The target was a GIY-YIG nuclease family protein from Streptomyces.

Target sequence: MDDPHYYTISIHLEKMRRAGIPIDQAAADSATKLTHWEAERREQAQREREQVPIVAQANWRTPKPHVGLAVGIVYYVLRQGHIKIGTTVKPLQRFADLMPDAVLAAEPGGEQLERQRHREFKEYRSPTARGEYFQPRPALIKHIRTLRDTLGVPTYPFRSMLSAEESAALVSDLLDPPDF

Starting minibinder: MMTREEKKKKAREAFNWYIALLDALENAPEDVDEILVEANGEKAFLTIEEAEELLQEAYETYKKYIKLLDED

A model of the two together, with the target as the first chain:
């Protein structure tokens, strides 16, 4: 085999063998195609990296202490007329698992900020267990609007029992109620 | 001296990088060496270590401008 990617192709063939896939010409062709696709993605990524502005890289690249602090987001979601305030370092997985009616806002932070927000809005706590849910009262709604104005509307994907249109309508009713 | 709108823009730019880096790190396959991160109309192709360092930098920049907004 004269392919410059021979070693990588061999690794893919071994993975196929361990998965119970017969090693034949089709398996070899598949391993070769995958290997070349991966090489093309690396080359494309290299070209894109060469176009990154030097100033942006310099502004963001400094030595830092260990990143093991639980830095993530504090999130605000709508569930059955109440606002859950929680935290996660894995927002994509959390919103897939949580299945909220809508994601209202998010801000950078972890458990310390979550506790601060829970204290800040403790007067609005719902009588439900765990104390993670808050009534959508004026100060909390104002806080959420300020976050959205400052940081933008969150665009996190989430699983829901509601359609995207239904979720958007609930958010509009909550944050921009009609004037009578 | 920065206006309130300039401070908000800087806070949002830092936030956008923070979220993009956090999401890219969450999505990164176990054995990938580098990830592509895009925010604010810019692209960066980063090692995992570089992305983690920049995540912390974006967080610190975000906190800086949030603090300045609170002082207004």
């Amino acid at each position: 085999m004269d392919d410059p990617h021979y070693y990588t192709i061999s690794i893919h063939l071994e993975k196929m063998r361990r998965a119970g896939i017969p090693i034949d010409q089709a398996a070899a062709d598949s391993a070769t195609k995958l290997t070349h696709w991966e090489a093309e993605r690396r080359e494309q990524a290299q070209r894109e990296r060469e176009q990154v502005p030097i100033v942006a890289q310099a502004n963001w690249r400094t030595p830092k202490p260990h990143v093991g602090l639980a830095v993530g987001i504090v999130y605000y979601v709508l569930r059955q007329g109440h606002i859950k305030i929680g935290t996660t370092v894995k927002p994509l997985q959390r919103f897939a698992d949580l299945m909220p009616d809508a994601v209202l806002a998010a801000e950078p932070g972890g458990e310390q900020l979550e506790r601060q927000r829970h204290r800040e809005f403790k007067e609005y706590r719902s009588p439900t267990a765990r104390g993670e849910y808050f009534q959508p009262r004026p100060a909390l709604i104002k806080h959420i609007r300020t976050l959205r104005d400052t940081l933008g509307v969150p665009t996190y994907p989430f699983r829901s029992m509601l359609s995207a249109e239904e979720s958007a309508a609930l958010v509009s009713d909550l944050l921009d109620p009609p004037d009578f | 001296m920065m206006t309130r709108e300039e401070k908000k823009k800087k806070a949002r730019e830092a936030f956008n990088w923070y979220i993009a880096l956090l999401d890219a790190l969450e999505n990164a396959p176990e054995d990938v060496d580098e990830i592509l991160v895009e925010a604010n109309g810019e692209k960066a192709f980063l090692t995992i270590e570089e992305a983690e360092e920049l995540l912390q930098e974006a967080y610190e920049t975000y906190k800086k401008y949030i603090k300045l907004l609170d002082e207004d």

All structures and outcomes were computed rather than measured, each effect being inferred by comparing predicted interfaces.

The first mutant carried isoleucine in place of the binder's Glu26; predicted binding was greatly diminished. In the first helix, the glutamate had rested against target Lys90, Pro91 and Leu92 and hydrogen-bonded to the backbone of Leu92 and Gln93. Isoleucine cannot accept such bonds, which may be why the mutant could not be placed reliably on the target.

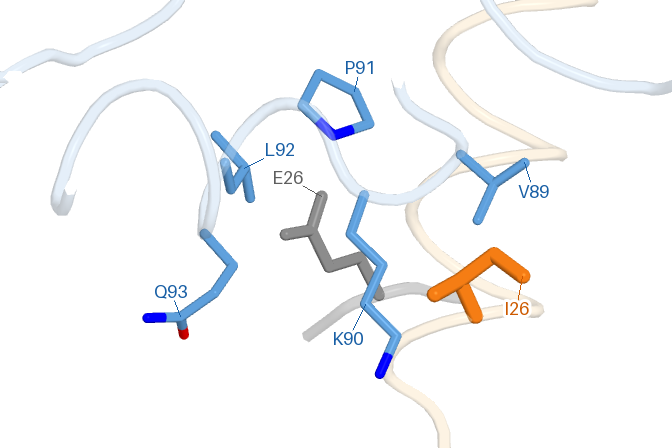
Isoleucine in place of Glu26 beside target Val89 to Gln93, with the old side chain gray, the new one orange and target residues blue. Only one of the repeated predictions is pictured each time, with dashes for its possible hydrogen bonds; a bond that most other predictions lack is treated as absent in the text.

With threonine in place of Arg12 and alanine in place of Ile66, the binder was predicted to bind far more loosely than the incumbent, the best design so far. Arg12, in the first helix, had hydrogen-bonded to the backbone of target Asp149 and Thr150 and lain against Leu151, whereas Ile66, in the second, had only grazed Thr150. No dependable pose emerged, and this mutant alone could not separate the two mutations.

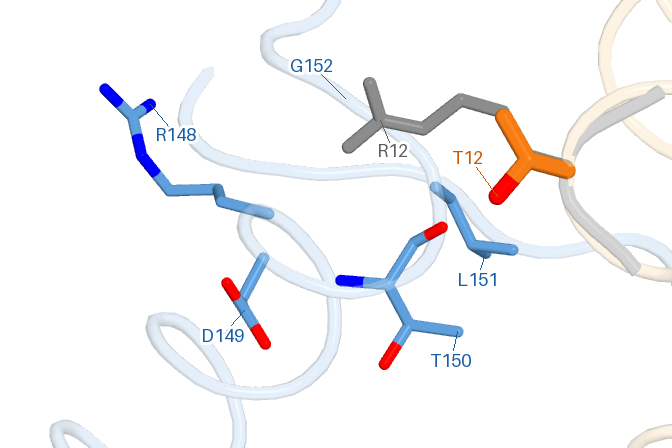
Threonine in place of Arg12, laid onto the earlier pose, near target Arg148 to Gly152.

Once methionine stood in place of Phe15 and glutamine in place of Glu26, binding was expected to fall steeply. The first-helix phenylalanine had sat against target Pro108 and Leu151, and the mutant's position was left uncertain. Glutamine retains glutamate's shape without its charge, so the carboxylate may have mattered, although the loss of the ring could also have been responsible.

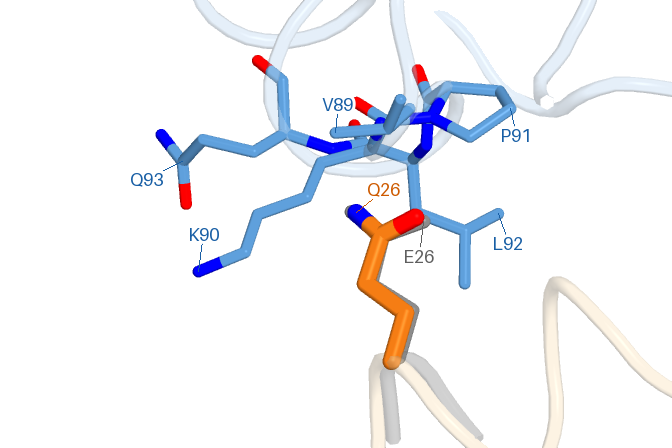
Glutamine in place of Glu26, laid onto the earlier pose, beside target Val89 to Gln93.

Predicted binding by the mutant with tyrosine in place of Glu26 and threonine in place of Leu69 trailed far behind the incumbent's. Again the complex had no trustworthy arrangement. Leu69, late in the second helix, had scarcely reached target Thr150, so the likelier cause was a bulky ring replacing the carboxylate at the backbone of target Leu92 and Gln93.

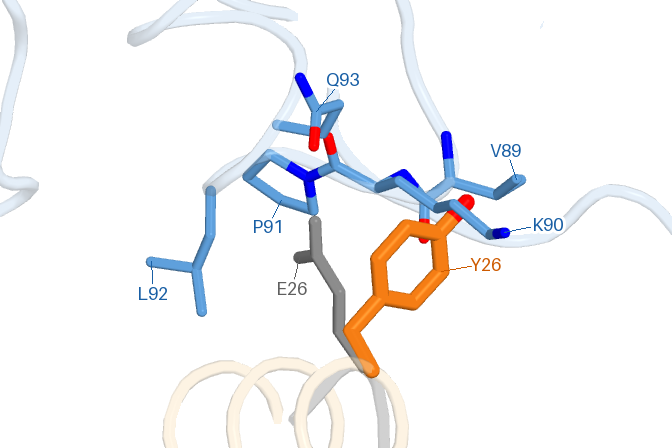
Tyrosine in place of Glu26, laid onto the earlier pose, beside target Val89 to Gln93.

Threonine in place of Arg12, on its own, probably left the binder holding the target much less tightly, as modelled. This mutation was thus sufficient to remove any reliable pose. Threonine presumably lacked the length to reach the backbone of target Asp149 and Thr150 or to cover Leu151.

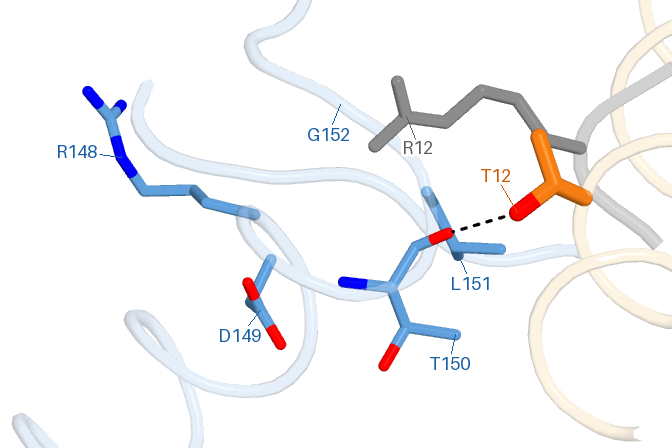
Threonine in place of Arg12 near target Arg148 to Gly152.

The next mutant had leucine in place of Asp23; predicted binding was greatly enhanced. From the first helix, aspartate had touched only target Leu92, but leucine engaged Pro91, Leu92 and Tyr156, a nonpolar patch that plausibly suited a hydrocarbon better than a charge. As the pose shifted, binder Asn27 also met Leu92, while Arg12 gave up its two backbone hydrogen bonds. This mutant became the incumbent.

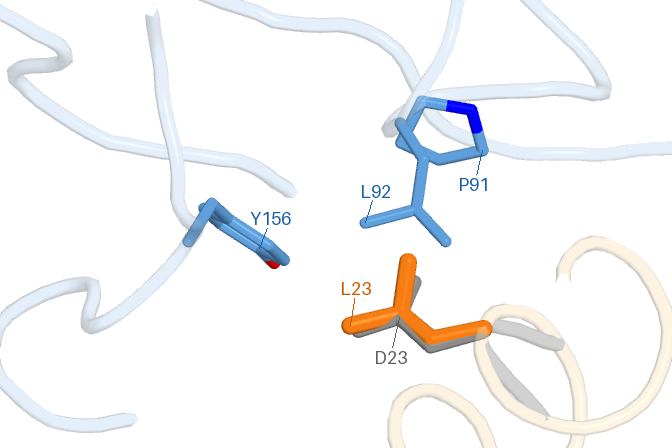
Leucine in place of Asp23 with target Pro91, Leu92 and Tyr156, the old binder laid onto the new pose.

As for lysine in place of both Glu26 and Leu36, the modelled binding was far looser. Lys26 merely brushed target Val89, retaining none of the glutamate's contacts, and binder Asn27 left Leu92 as the pose moved. Position 36, on the first strand, had no persistent contact before or after, so suspicion fell mainly on the loss of the hydrogen-bond acceptor at 26.

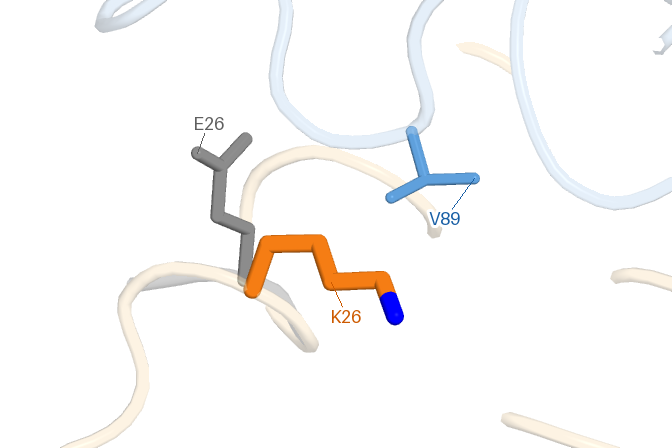
Lysine in place of Glu26 near target Val89, the old binder laid onto the new pose.

With lysine in place of Glu30 and arginine in place of Glu50, binding was expected to stay about level. Glu30, in a loop, had just reached target Arg61. Glu50, in the second helix, had formed a salt bridge with target Lys15 but also lain near the like-charged Glu38. Neither replacement made a lasting contact, while the altered pose restored the hydrogen bonds of binder Arg12. Gains and losses may have cancelled, and the incumbent was retained.

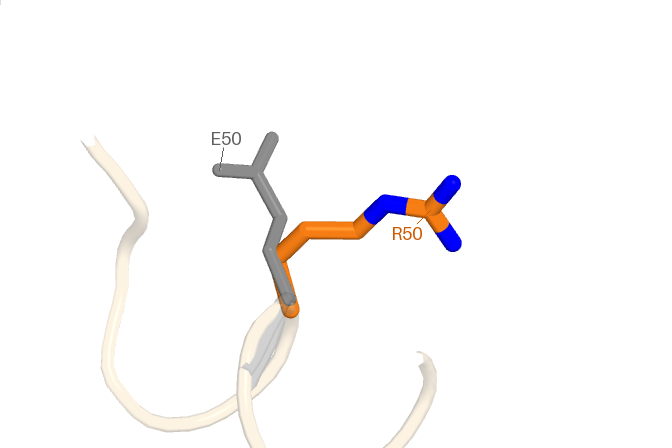
Arginine in place of Glu50, the old binder laid onto the new pose, with no target residue close enough to draw.

Predicted binding by the mutant with histidine in place of Phe15 and glutamate in place of Ala24 surpassed the incumbent's. Histidine kept a flat ring against target Pro108 and Leu151. In the same helix, Glu24 formed a salt bridge with target Arg41, where alanine had made no regular contact. The pose shifted, bringing binder Leu36 and Phe45 against target Ala45 and pairing binder Lys43 with Glu48. The new charge pairs offered a plausible explanation, but neither mutation was tested alone, and both were carried forward.

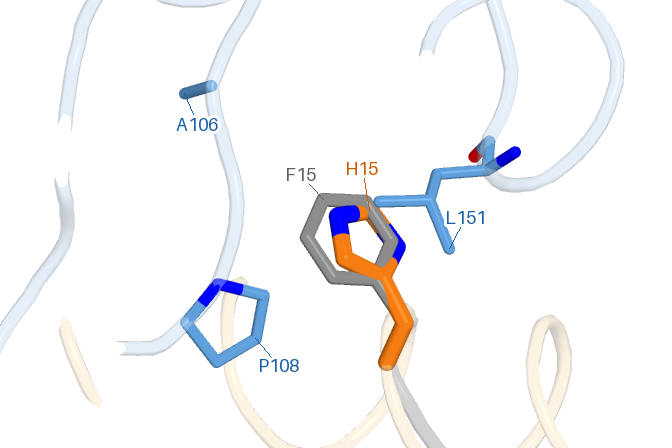
Histidine in place of Phe15 with target Ala106, Pro108 and Leu151, the old binder laid onto the new pose.

Serine in place of Arg12, together with aspartate in place of Glu34, was predicted to leave the binder far less tightly bound. Asp34, on the first strand, preserved the salt bridge to target Arg49, but Ser12 only skimmed Thr150, losing arginine's hydrogen bonds and its contact with Leu151. In the changed pose, binder Phe45, Leu54 and Tyr62 parted from target Ala45, Trp60 and Leu151, respectively. As with threonine, a short side chain at 12 seemed the likely cause.

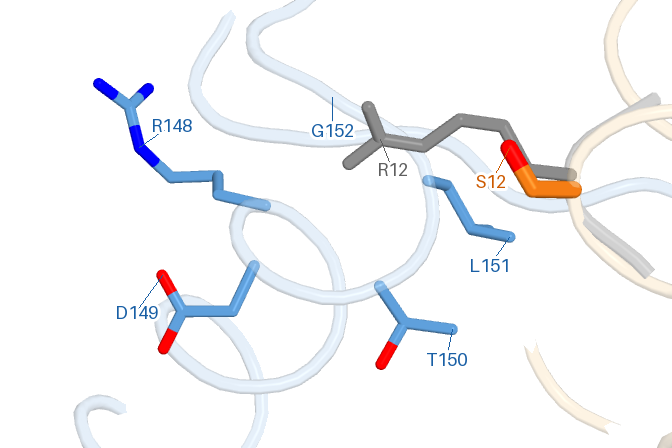
Serine in place of Arg12 near target Arg148 to Gly152.

Another mutant bore serine in place of Phe45 and glutamate in place of Leu54; predicted binding was roughly preserved. Phe45, on the second strand, had lain against target Ala45, Glu48 and Arg49, and Leu54, in the second helix, against Trp60. These contacts vanished, and the pose shifted, also separating binder Leu36 from Ala45 and Lys43 from Glu48. The contacts did not explain why so much loss was tolerated. The incumbent stood.

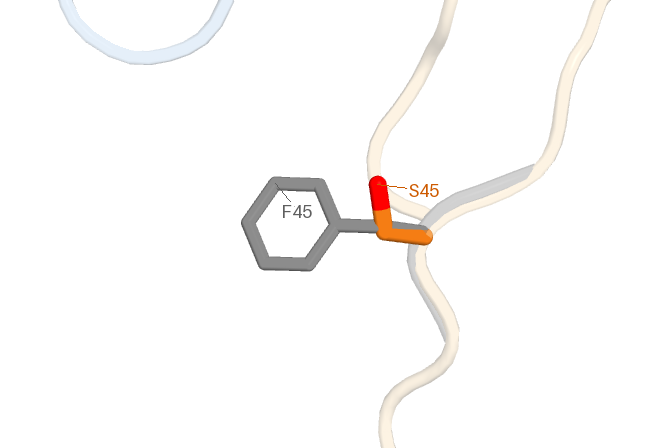
Serine in place of Phe45, the old binder laid onto the new pose, with no target residue close enough to draw.

With glutamate in place of Lys8 and alanine in place of Leu23, the binder was computed to bind much more loosely. Reversing the charge at 8, early in the first helix, removed a salt bridge to target Asp149. Alanine retained only a faint touch on Leu92 from the patch that leucine had covered. Binder Arg12 also lost Leu151, and Asn27 lost Leu92. Either mutation could have accounted for the decline.

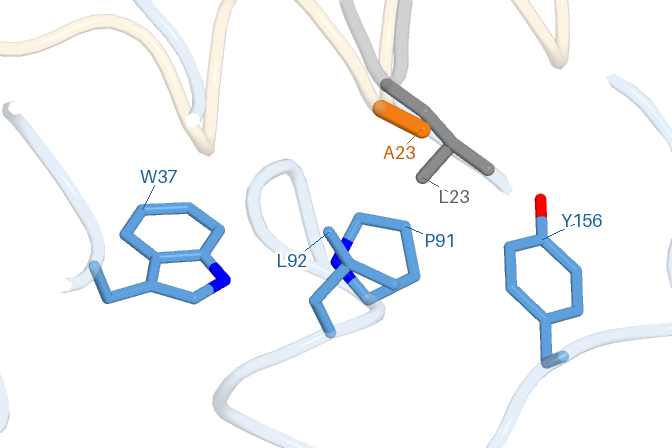
Alanine in place of Leu23 with target Trp37, Pro91, Leu92 and Tyr156.

Once alanine stood in place of Leu21 and lysine in place of Glu34, binding was expected to increase. Position 21, in the first helix, made no sustained target contact in either form. Position 34 exchanged its salt bridge with target Arg49 for a backbone hydrogen bond to the same residue, and the pose moved. These contacts did not readily explain the gain, and neither mutation could be credited separately. The pair entered the incumbent.

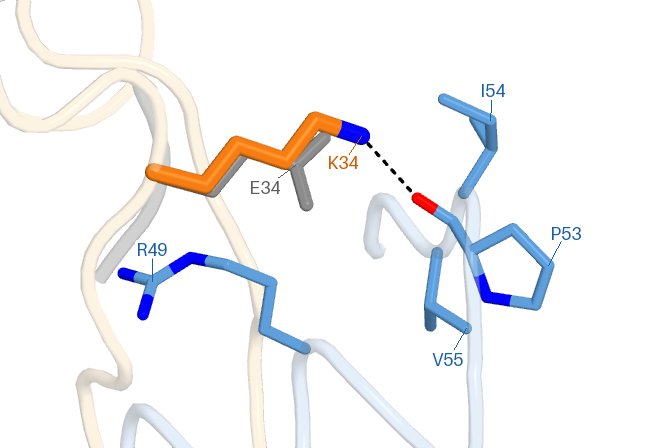
Lysine in place of Glu34 with target Arg49, Pro53, Ile54 and Val55.

Predicted binding by the mutant with valine in place of Glu42 and aspartate in place of Lys43, both on the second strand, trailed the incumbent's. Val42 gained only a glancing contact with target Gln57, while Asp43 lost the salt bridge to Glu48. In the shifted pose, binder Glu24 lost its bridge to target Arg41, and Asn27 its hydrogen bonds with Glu38 and Arg42. Because the Lys43 bridge had earlier been lost without evident cost, these wider changes may have mattered more.

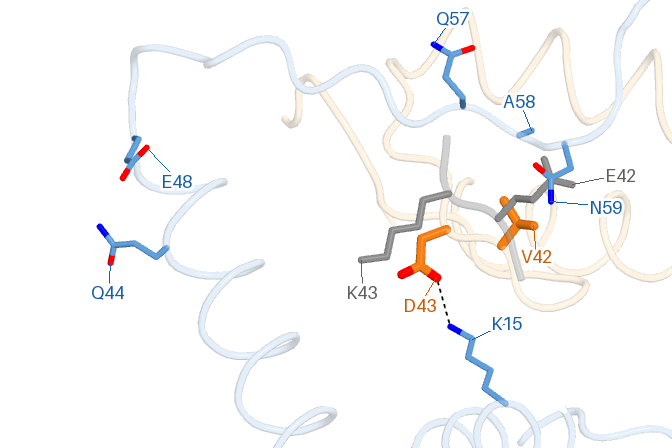
Aspartate in place of Lys43 and valine in place of Glu42, with target Lys15, Gln44, Glu48 and Gln57 to Asn59.

Histidine in place of Asn16 and arginine in place of Glu26 were predicted to leave the binder much less tightly bound, and no credible pose was found. Asn16, in the first helix, had made only marginal contact with target Leu151. Arginine, a hydrogen-bond donor, was presumably unable to replace glutamate at the backbone of target Leu92 and Gln93.

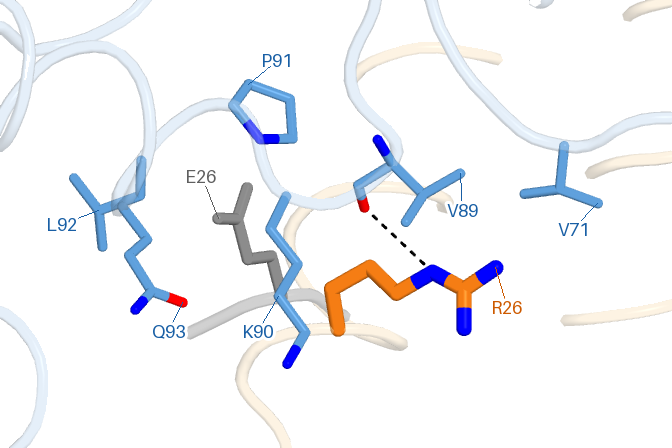
Arginine in place of Glu26 with target Val71 and Val89 to Gln93.

The best design overall therefore carried His15, Ala21, Leu23, Glu24 and Lys34. It was predicted to bind far better than the starting design, with a confidently modelled interface.

Final sequence: MMTREEKKKKAREAHNWYIAALLELENAPEDVDKILVEANGEKAFLTIEEAEELLQEAYETYKKYIKLLDED

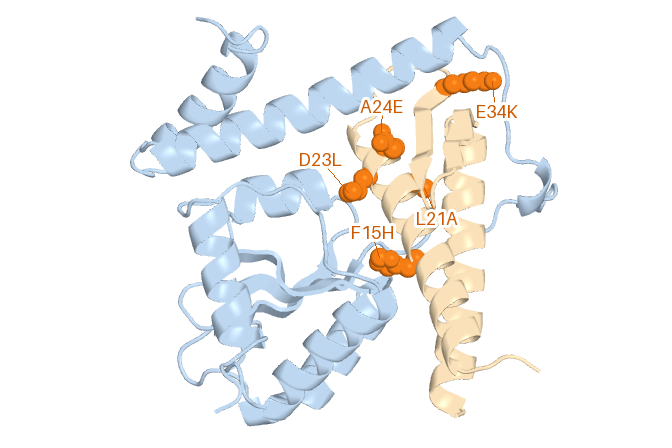
The final complex, with the target pale blue, the binder pale orange and side chains differing from the start as orange spheres.

The predictions favored an interface carried chiefly by the binder's first helix. They called for glutamate at 26, against the backbone of target Leu92 and Gln93; arginine at 12, reaching target Asp149 to Leu151; and leucine at 23, covering target Trp37, Pro91, Leu92 and Tyr156. Less directly, they supported lysine at 8 opposite target Asp149, glutamate at 24 opposite Arg41, and a ring at 15 against Pro108 and Leu151. Binder Tyr18, Ile19, Leu22, Tyr59 and Tyr62 supplied further packing but were never varied, while positions 30, 45, 50 and 54 tolerated paired changes. The predictions argued against replacing Glu26, shortening Arg12, placing a charged or very small residue at 23, and introducing Val42 and Asp43 together.